Substitutions in a minibinder against a Hyphomicrobiales SDR family oxidoreductase

The target was an SDR family NAD(P)-dependent oxidoreductase from Hyphomicrobiales.

Target sequence: PAVPALPTRMSSLPWNDVMAINVTANFQLIRCMDPLLRQSDAGRAVFVTSGVAHKASAYLGPYAASKAALDALVRSWANETANTALRVNLFSPGPIRTRMRAQVFPGEDPMTLDTPDMAAEFIVPMCSPEWTETGKLYDYKARTLRTFQPPA

Starting binder, the first baseline: MRRPRFGVYLARRPGNHPVVIAASVRMTEEDVRRLDELQRRIERASSDKEFRRRLAKQAALILEIDARYS

In silico complex, binder last:
């Protein structure tokens, strides 16, 4: 099956656009929401990221860089808020069944992919008052909550 | 005409349980309408079970929109 040579995705945007969308806007969101979330005894934030941030896939450099920066911003915020009730985490959905993905990868069997509804069920617990972890990445494809590790 | 990226912010009374689900997306006017409708449904949830169910639907829509441009 054919895969388009230049898919119409975030990874094809100019550097300034991808950084504004993935990094600057989320930093501004963090600044705006921090006071409100801190006032709650159970404030929760989840940011959607991508495994490309750590895989650093070829030809996806600006996108990978932007998601790695987002990961760092959320981790920094988690460290700043660790002694509060606020919990802030990242969610990486991996490949999921969408109409756009079917157009980009027409040879892929969509029934091999989980749906957005299935993946969303794993976001909801991270938003609950009972959730205690902060600064972590839920890797949906692996069904694993990951702690970021420094390089050796 | 630009479509801003945004996350979803929720406040829940009583107990004030705000939740943000943020994704880096460009959105159509239809996307905005669907998210706004879901936000209103979440705000009207009468039980924790209903709140979680409606939050899951909003999260799923956010993931769908995010995948469109990821």
């Amino acid at each position: 099956p054919a895969v388009p040579a230049l898919p119409t995705r975030m990874s094809s945007l100019p550097w300034n656009d991808v950084m504004a969308i993935n990094v600057t806007a989320n930093f501004q969101l963090i600044r705006c929401m921090d006071p409100l979330l801190r006032q709650s005894d159970a404030g929760r934030a989840v940011f959607v990221t991508s495994g490309v941030a750590h895989k650093a896939s070829a030809y996806l450099g600006p996108y990978a860089a932007s998601k790695a920066a987002l990961d760092a911003l959320v981790r920094s915020w988690a460290n700043e808020t660790a002694n509060t009730a606020l919990r802030v985490n990242l969610f990486s959905p991996g490949p999921i069944r969408t109409r756009m993905r079917a157009q980009v990868f027409p040879g892929e069997d969509p029934m091999t992919l989980d749906t957005p509804d299935m993946a969303a069920e794993f976001i909801v617990p991270m938003c609950s008052p009972e959730w205690t972890e902060t600064g972590k990445l839920y890797d949906y494809k692996a069904r694993t909550l990951r702690t970021f590790q420094p390089p050796a | 005409m630009r479509r801003p990226r945004f996350g979803v912010y929720l406040a829940r009374r009583p107990g004030n349980h705000p939740v943000v689900i943020a994704a880096s997306v460009r959105m159509t006017e239809e996307d905005v309408r669907r998210l706004d409708e879901l936000q209103r449904r979440i705000e009207r949830a009468s039980s924790d079970k209903e709140f979680r169910r409606r939050l899951a639907k909003q999260a799923a829509l956010i993931l769908e929109i995010d995948a469109r441009y990821s």

All structures and binding changes reported here were computed, not observed.

1. The first variant carried R5->L/P18->L/L63->Y. In the binder, R5 made no steady contact, loop residue P18 touched target L37, S40 and G43, and L63, in the second helix, lay against target V48, F91, P93, A119, A120 and I123. When these substitutions went in, predicted affinity fell sharply. L18 retained target L37, but Y63 kept only target F91, A119 and A120, suggesting that its ring fitted this hydrophobic patch poorly.

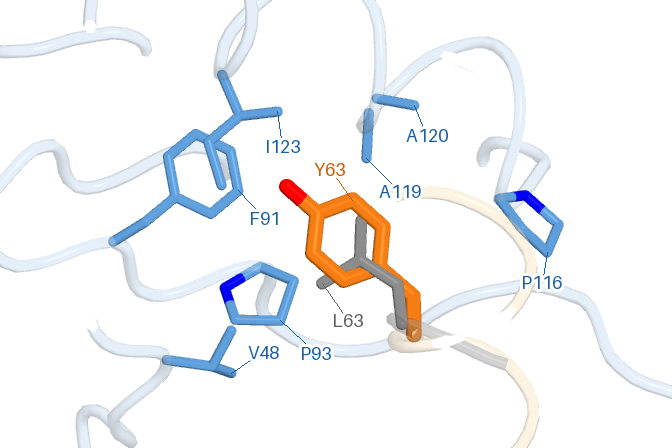
L63->Y near target F91, A119 and A120, with the old side chain gray, the new one orange and target residues blue. The close-ups each come from a single predicted structure, whose polar contacts are dashed; the text follows the consensus of the predictions, so the two can differ.

2. In Y9->W/V20->M/A60->P, Y9 had no steady partner, strand residue V20 touched target M33, L37 and A45, and helical A60 met target P116 and D117. The model indicated that this binder might well bind far less avidly. M20 traded target L37 for F47 and W77. Its length may have crowded the strand pairing, or proline may have strained the helix.

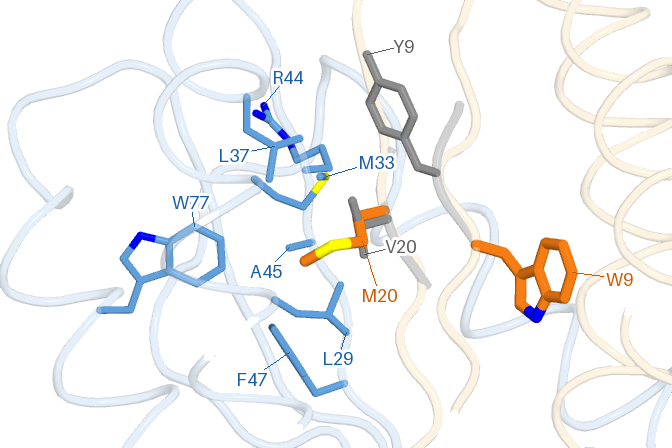
V20->M and Y9->W, with target M33, L37, F47 and W77.

3. R5->W/P18->R/S24->Q replaced the noncontacting R5, the proline beside target L37, and a loop serine hydrogen-bonded to target N22 and N26. Predicted binding was about unchanged relative to the baseline, which was kept. R18 lost target L37 but preserved the backbone bond to target R44, and Q24 still bonded to target N26, which perhaps sufficed.

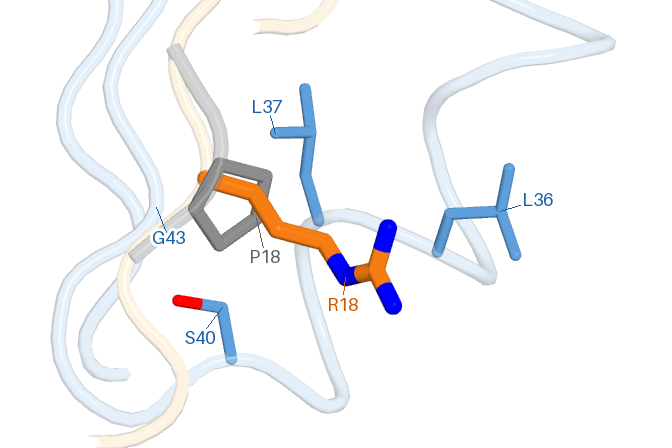
P18->R near target L36, L37 and S40.

4. R52->E/E64->A/R68->A altered second-helix residues resting on target V124, P116 and M100, respectively. The set was predicted to hurt binding. Those contacts survived and A68 added target R101 and V104, but the binder's Y69 and S70 lost backbone bonds to target M10 and R9. A loosened C-terminus was a plausible cause.

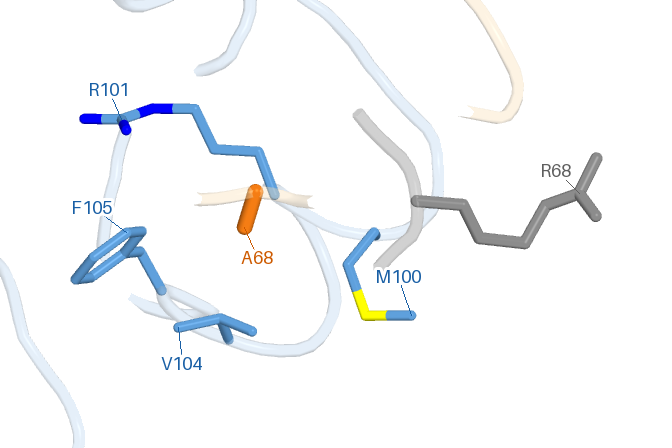
R68->A near target M100, R101 and V104, with the old binder superimposed on the new pose.

5. Y9->F/A59->V/L63->I changed the noncontacting Y9, helical A59 against target A120 and I123, and L63 in the hydrophobic patch. With these introduced, computed affinity held roughly steady, and the baseline stayed. V59 kept both partners, while I63 touched target F91, I96, P116 and I123. A branched side chain of leucine's size appeared acceptable there.

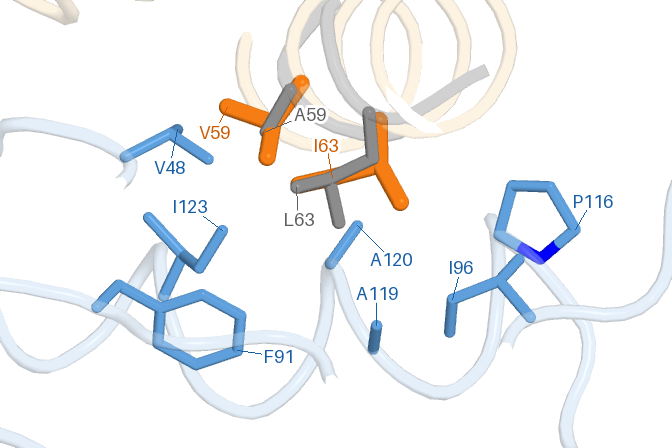
L63->I and A59->V, with target F91, I96, A120 and I123.

6. R5->W/Y9->G/L61->K involved two loop residues and one helical residue, none in steady contact with the target. On making these substitutions, modelled affinity dropped. The new residues found no steady partners either, but the pose shifted and the C-terminal bonds to target R9 and M10 disappeared. The effect was probably indirect, perhaps through the binder's fold.

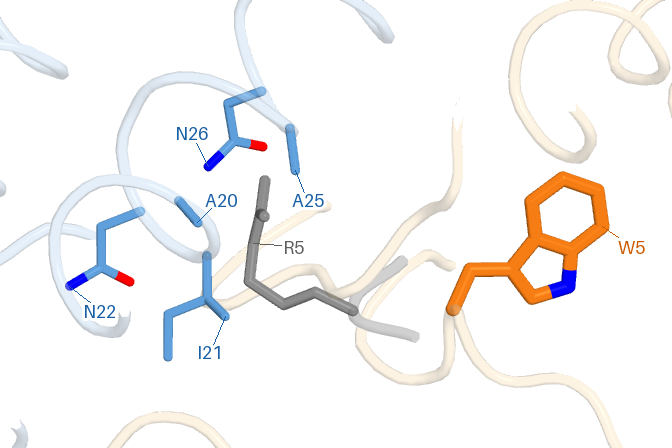
R5->W, with target I21, N22 and A25.

7. P18->F/A60->I/A67->G replaced residues touching target L37, P116 and I96, respectively. This variant was expected to bind less avidly. F18 moved to target L36, I60 added target A120, and G67 only grazed the surface. The binder's Y69 again lost its bond to target M10, possibly because glycine weakened the end of the helix.

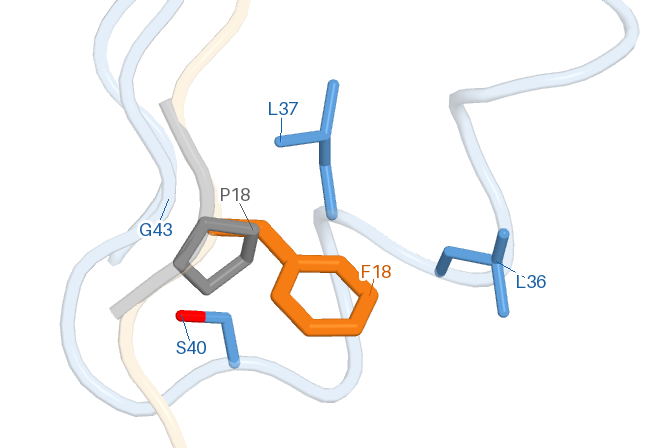
P18->F near target L36, L37 and S40.

8. P18->S/A56->M/L63->M changed the proline on target L37, a helical alanine that only brushed the target, and the leucine on target F91. The prediction was for weaker binding than the baseline. M56 reached target A120, E121 and V124, and M63 retained most of leucine's partners, but S18 kept only backbone bonds. Lost nonpolar packing there, or the two flexible methionines, may have outweighed the gains.

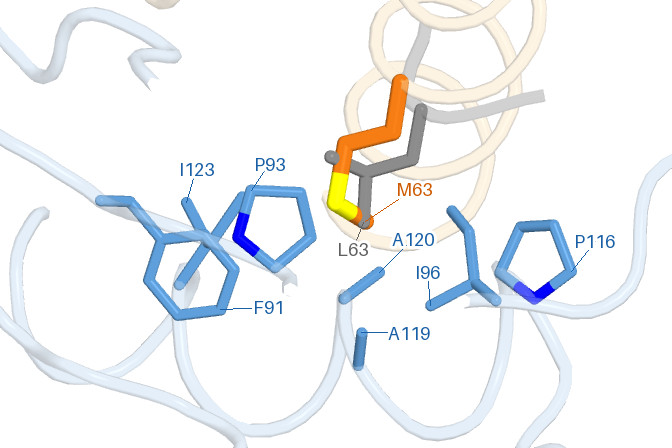
L63->M against target F91, P93, P116 and I123.

9. In N16->D/R68->K/Y69->K, loop residue N16 had a backbone bond to target S40, R68 touched target M100, and Y69 both rested on and bonded to target M10. These substitutions impaired binding in the model. K68 kept its partner, but D16 disengaged and K69 turned to target Y63. Lysine was probably a poor replacement for an aromatic ring against methionine.

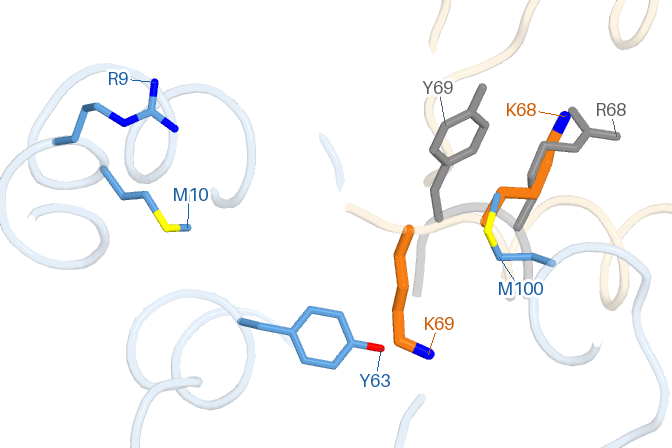
Y69->K and R68->K, with target M10, Y63 and M100.

10. H17->L/R52->Y/A60->Y replaced a loop histidine on target A42 and P129, the arginine on target V124, and the alanine on target P116 and D117. With these in place, predicted affinity fell steeply. L17 scarcely reached the target, whereas both tyrosines kept the old contacts. Their bulk may have prevented the helix from seating closely.

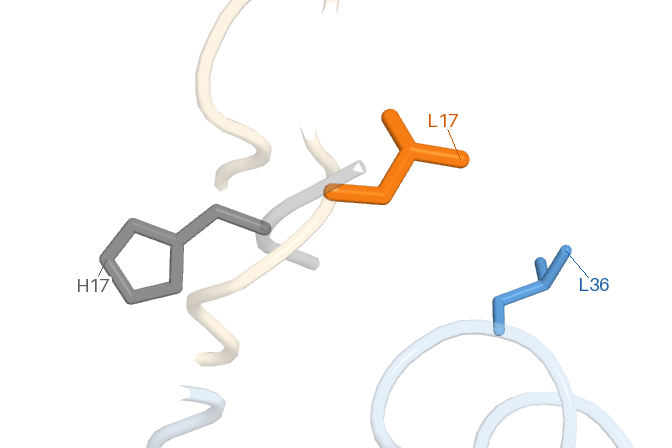
H17->L near target L36, with the old binder superimposed on the new pose.

11. R5->L/R26->E/L55->K changed two loop arginines without steady contacts and a helical leucine lying on target C127. When these entered the binder, computed affinity declined greatly. E26 touched target I21, but K55 left target C127 and merely skimmed V124. A charged side chain probably suited this nonpolar surface badly.

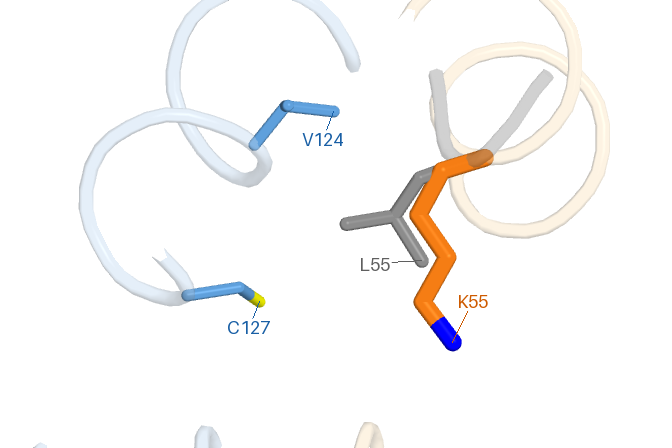
L55->K near target V124 and C127.

12. A11->P/H17->L/P18->R altered the noncontacting loop residue A11, the histidine on target A42 and P129, and the proline on target L37. By prediction, this binder might well bind more avidly, and it became the baseline. L17 settled on target L36 and L37, while R18 took over target A42 and P129 and hydrogen-bonded to the backbones of target A42 and C127. The neighbors had effectively swapped surfaces. Neither substitution had brought a gain without the other in variants 3 and 10, suggesting cooperation, although P11 may also have contributed.

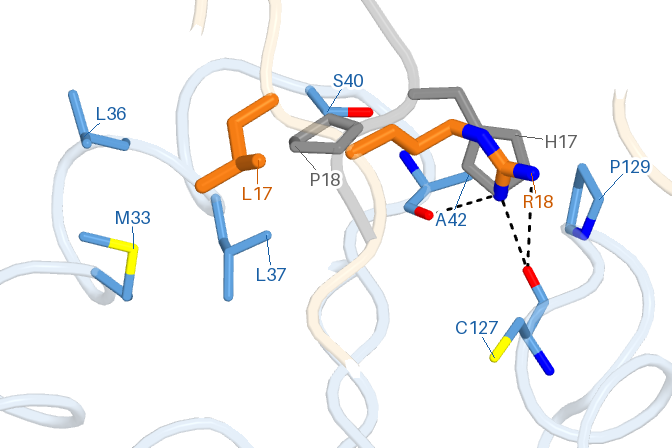
P18->R and H17->L, with target L36, L37, A42, C127 and P129.

13. F6->R/N16->G/D66->H was made on the new baseline, where loop residue F6 touched target M10, L13 and I21, N16 had no steady contact, and helical D66 grazed target V48 and P93. Modelled binding was essentially unchanged, and the variant was not retained. R6 lost the phenylalanine's contacts, while H66 met target V48 and bonded to target K67, possibly offsetting that loss.

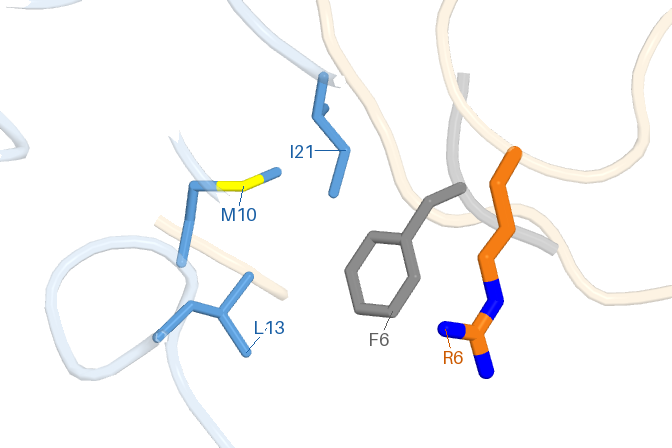
F6->R near target M10, L13 and I21.

14. S24->Q/E29->R/S70->N replaced the serine bonded to target I21, N22 and N26, a noncontacting first-helix glutamate, and the terminal serine, which by then only brushed the target. The set was predicted to help binding and became the baseline. Q24 kept the bond to target N26, and R29 made no steady contact. N70 bonded to target Y63 through its side chain and to target R9 through its backbone. Firmer terminal anchoring was a likely explanation, though no variant isolated it.

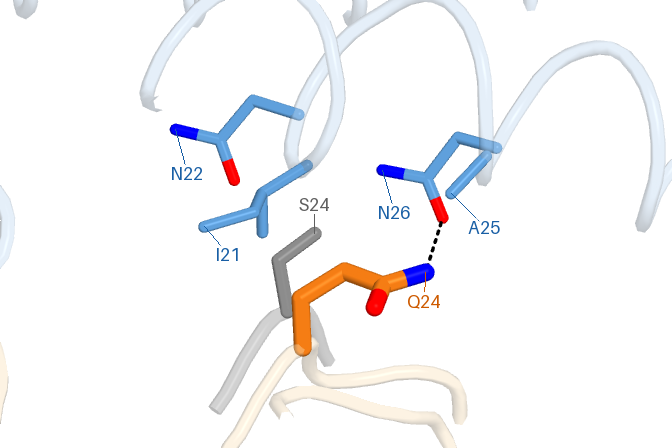
S24->Q near target I21, N22 and N26.

15. In V20->I/A22->G/A60->Y, V20 touched target L37, strand residue A22 touched target F47 and paired with target V46 and V48, and A60 met target P116. With these introduced, expected affinity fell markedly, leaving the baseline in place. I20 gained nonpolar contacts, but G22 lost target F47 and the bond to V48. Glycine may have frayed the strand, and position 60 again carried a bulky ring.

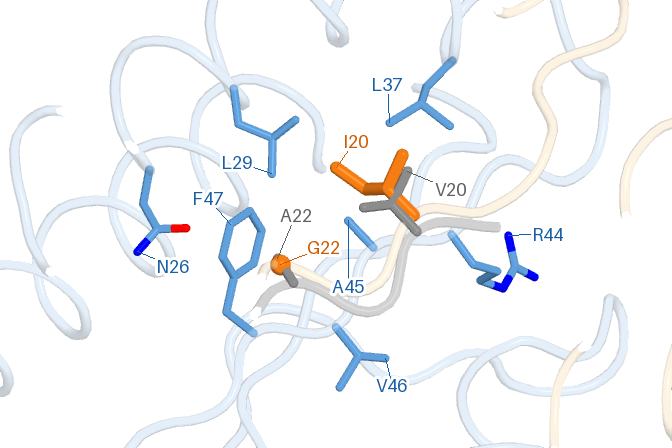
V20->I and A22->G, with target L29, L37, V46 and F47.

16. V20->L/L63->A/E64->R changed the valine on target L37, the leucine in the patch around target F91, and the glutamate on target P116. When these were made, predicted affinity dropped sharply. L20 added contacts and R64 formed a salt bridge with target D117, but A63 touched only target P116. Emptying the hydrophobic patch was probably costly.

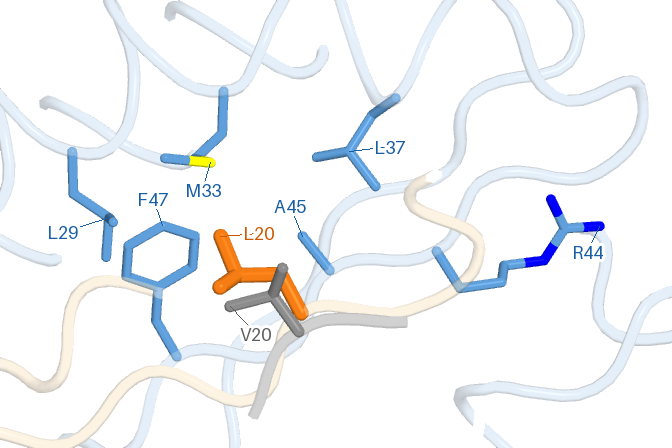
V20->L among target L29, M33, L37 and A45.

17. R52->I/A60->R/N70->F replaced the arginine on target V124, the alanine on target P116 and D117, and the asparagine bonded to target R9 and Y63. This binder was expected to bind far less avidly. I52 hardly reached its partner, R60 formed a salt bridge with target D117, and F70 lay on target V52, L60 and Y63 without either hydrogen bond. Lost anchoring or crowding at position 60 may have been responsible.

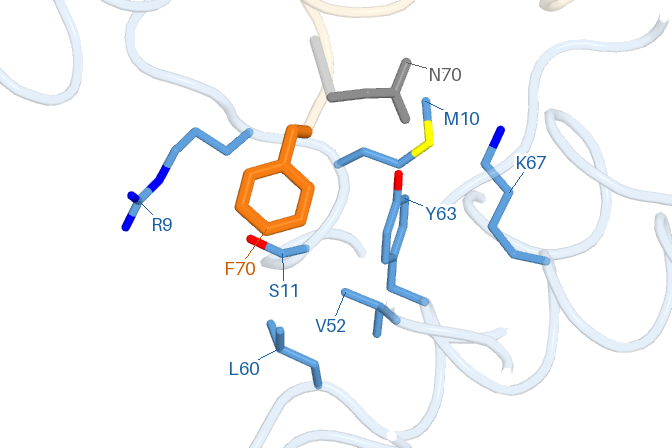
N70->F near target R9, V52, L60 and Y63.

Variant 14 was the best design overall, carrying A11->P/H17->L/P18->R/S24->Q/E29->R/S70->N, and was predicted to bind far better than the starting binder.

Final binder: MRRPRFGVYLPRRPGNLRVVIAAQVRMTREDVRRLDELQRRIERASSDKEFRRRLAKQAALILEIDARYN

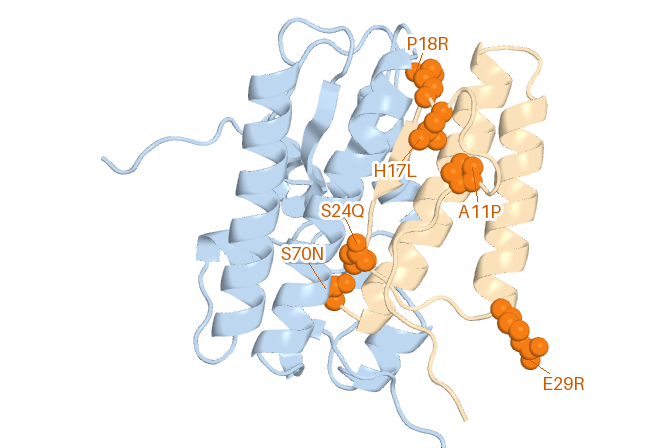
The final complex, with the target pale blue, the binder pale orange and side chains that differ from the start as orange spheres.

The predictions favored a binder whose backbone, from R18 to A22, paired with target R44, V46 and V48, and whose second helix covered the nonpolar surface from target P116 to C127. That helix did best with leucine at 55, leucine or isoleucine at 63, and arginine at 52. The preferred loop combined hydrophobic L17 on target L36 and L37 with R18 donating hydrogen bonds to the target backbone. At the C-terminus, the model favored aromatic Y69 on target M10 and polar N70 bonding to target R9 and Y63.

Because substitutions were always grouped, the cautions remained inferences. Every variant that replaced V20 with a larger residue, or A60 with anything, had weaker predicted binding despite added contacts in several cases. The predictions also argued against lysine at 55 or 69, tyrosine or alanine at 63, and glycine at 22 or 67.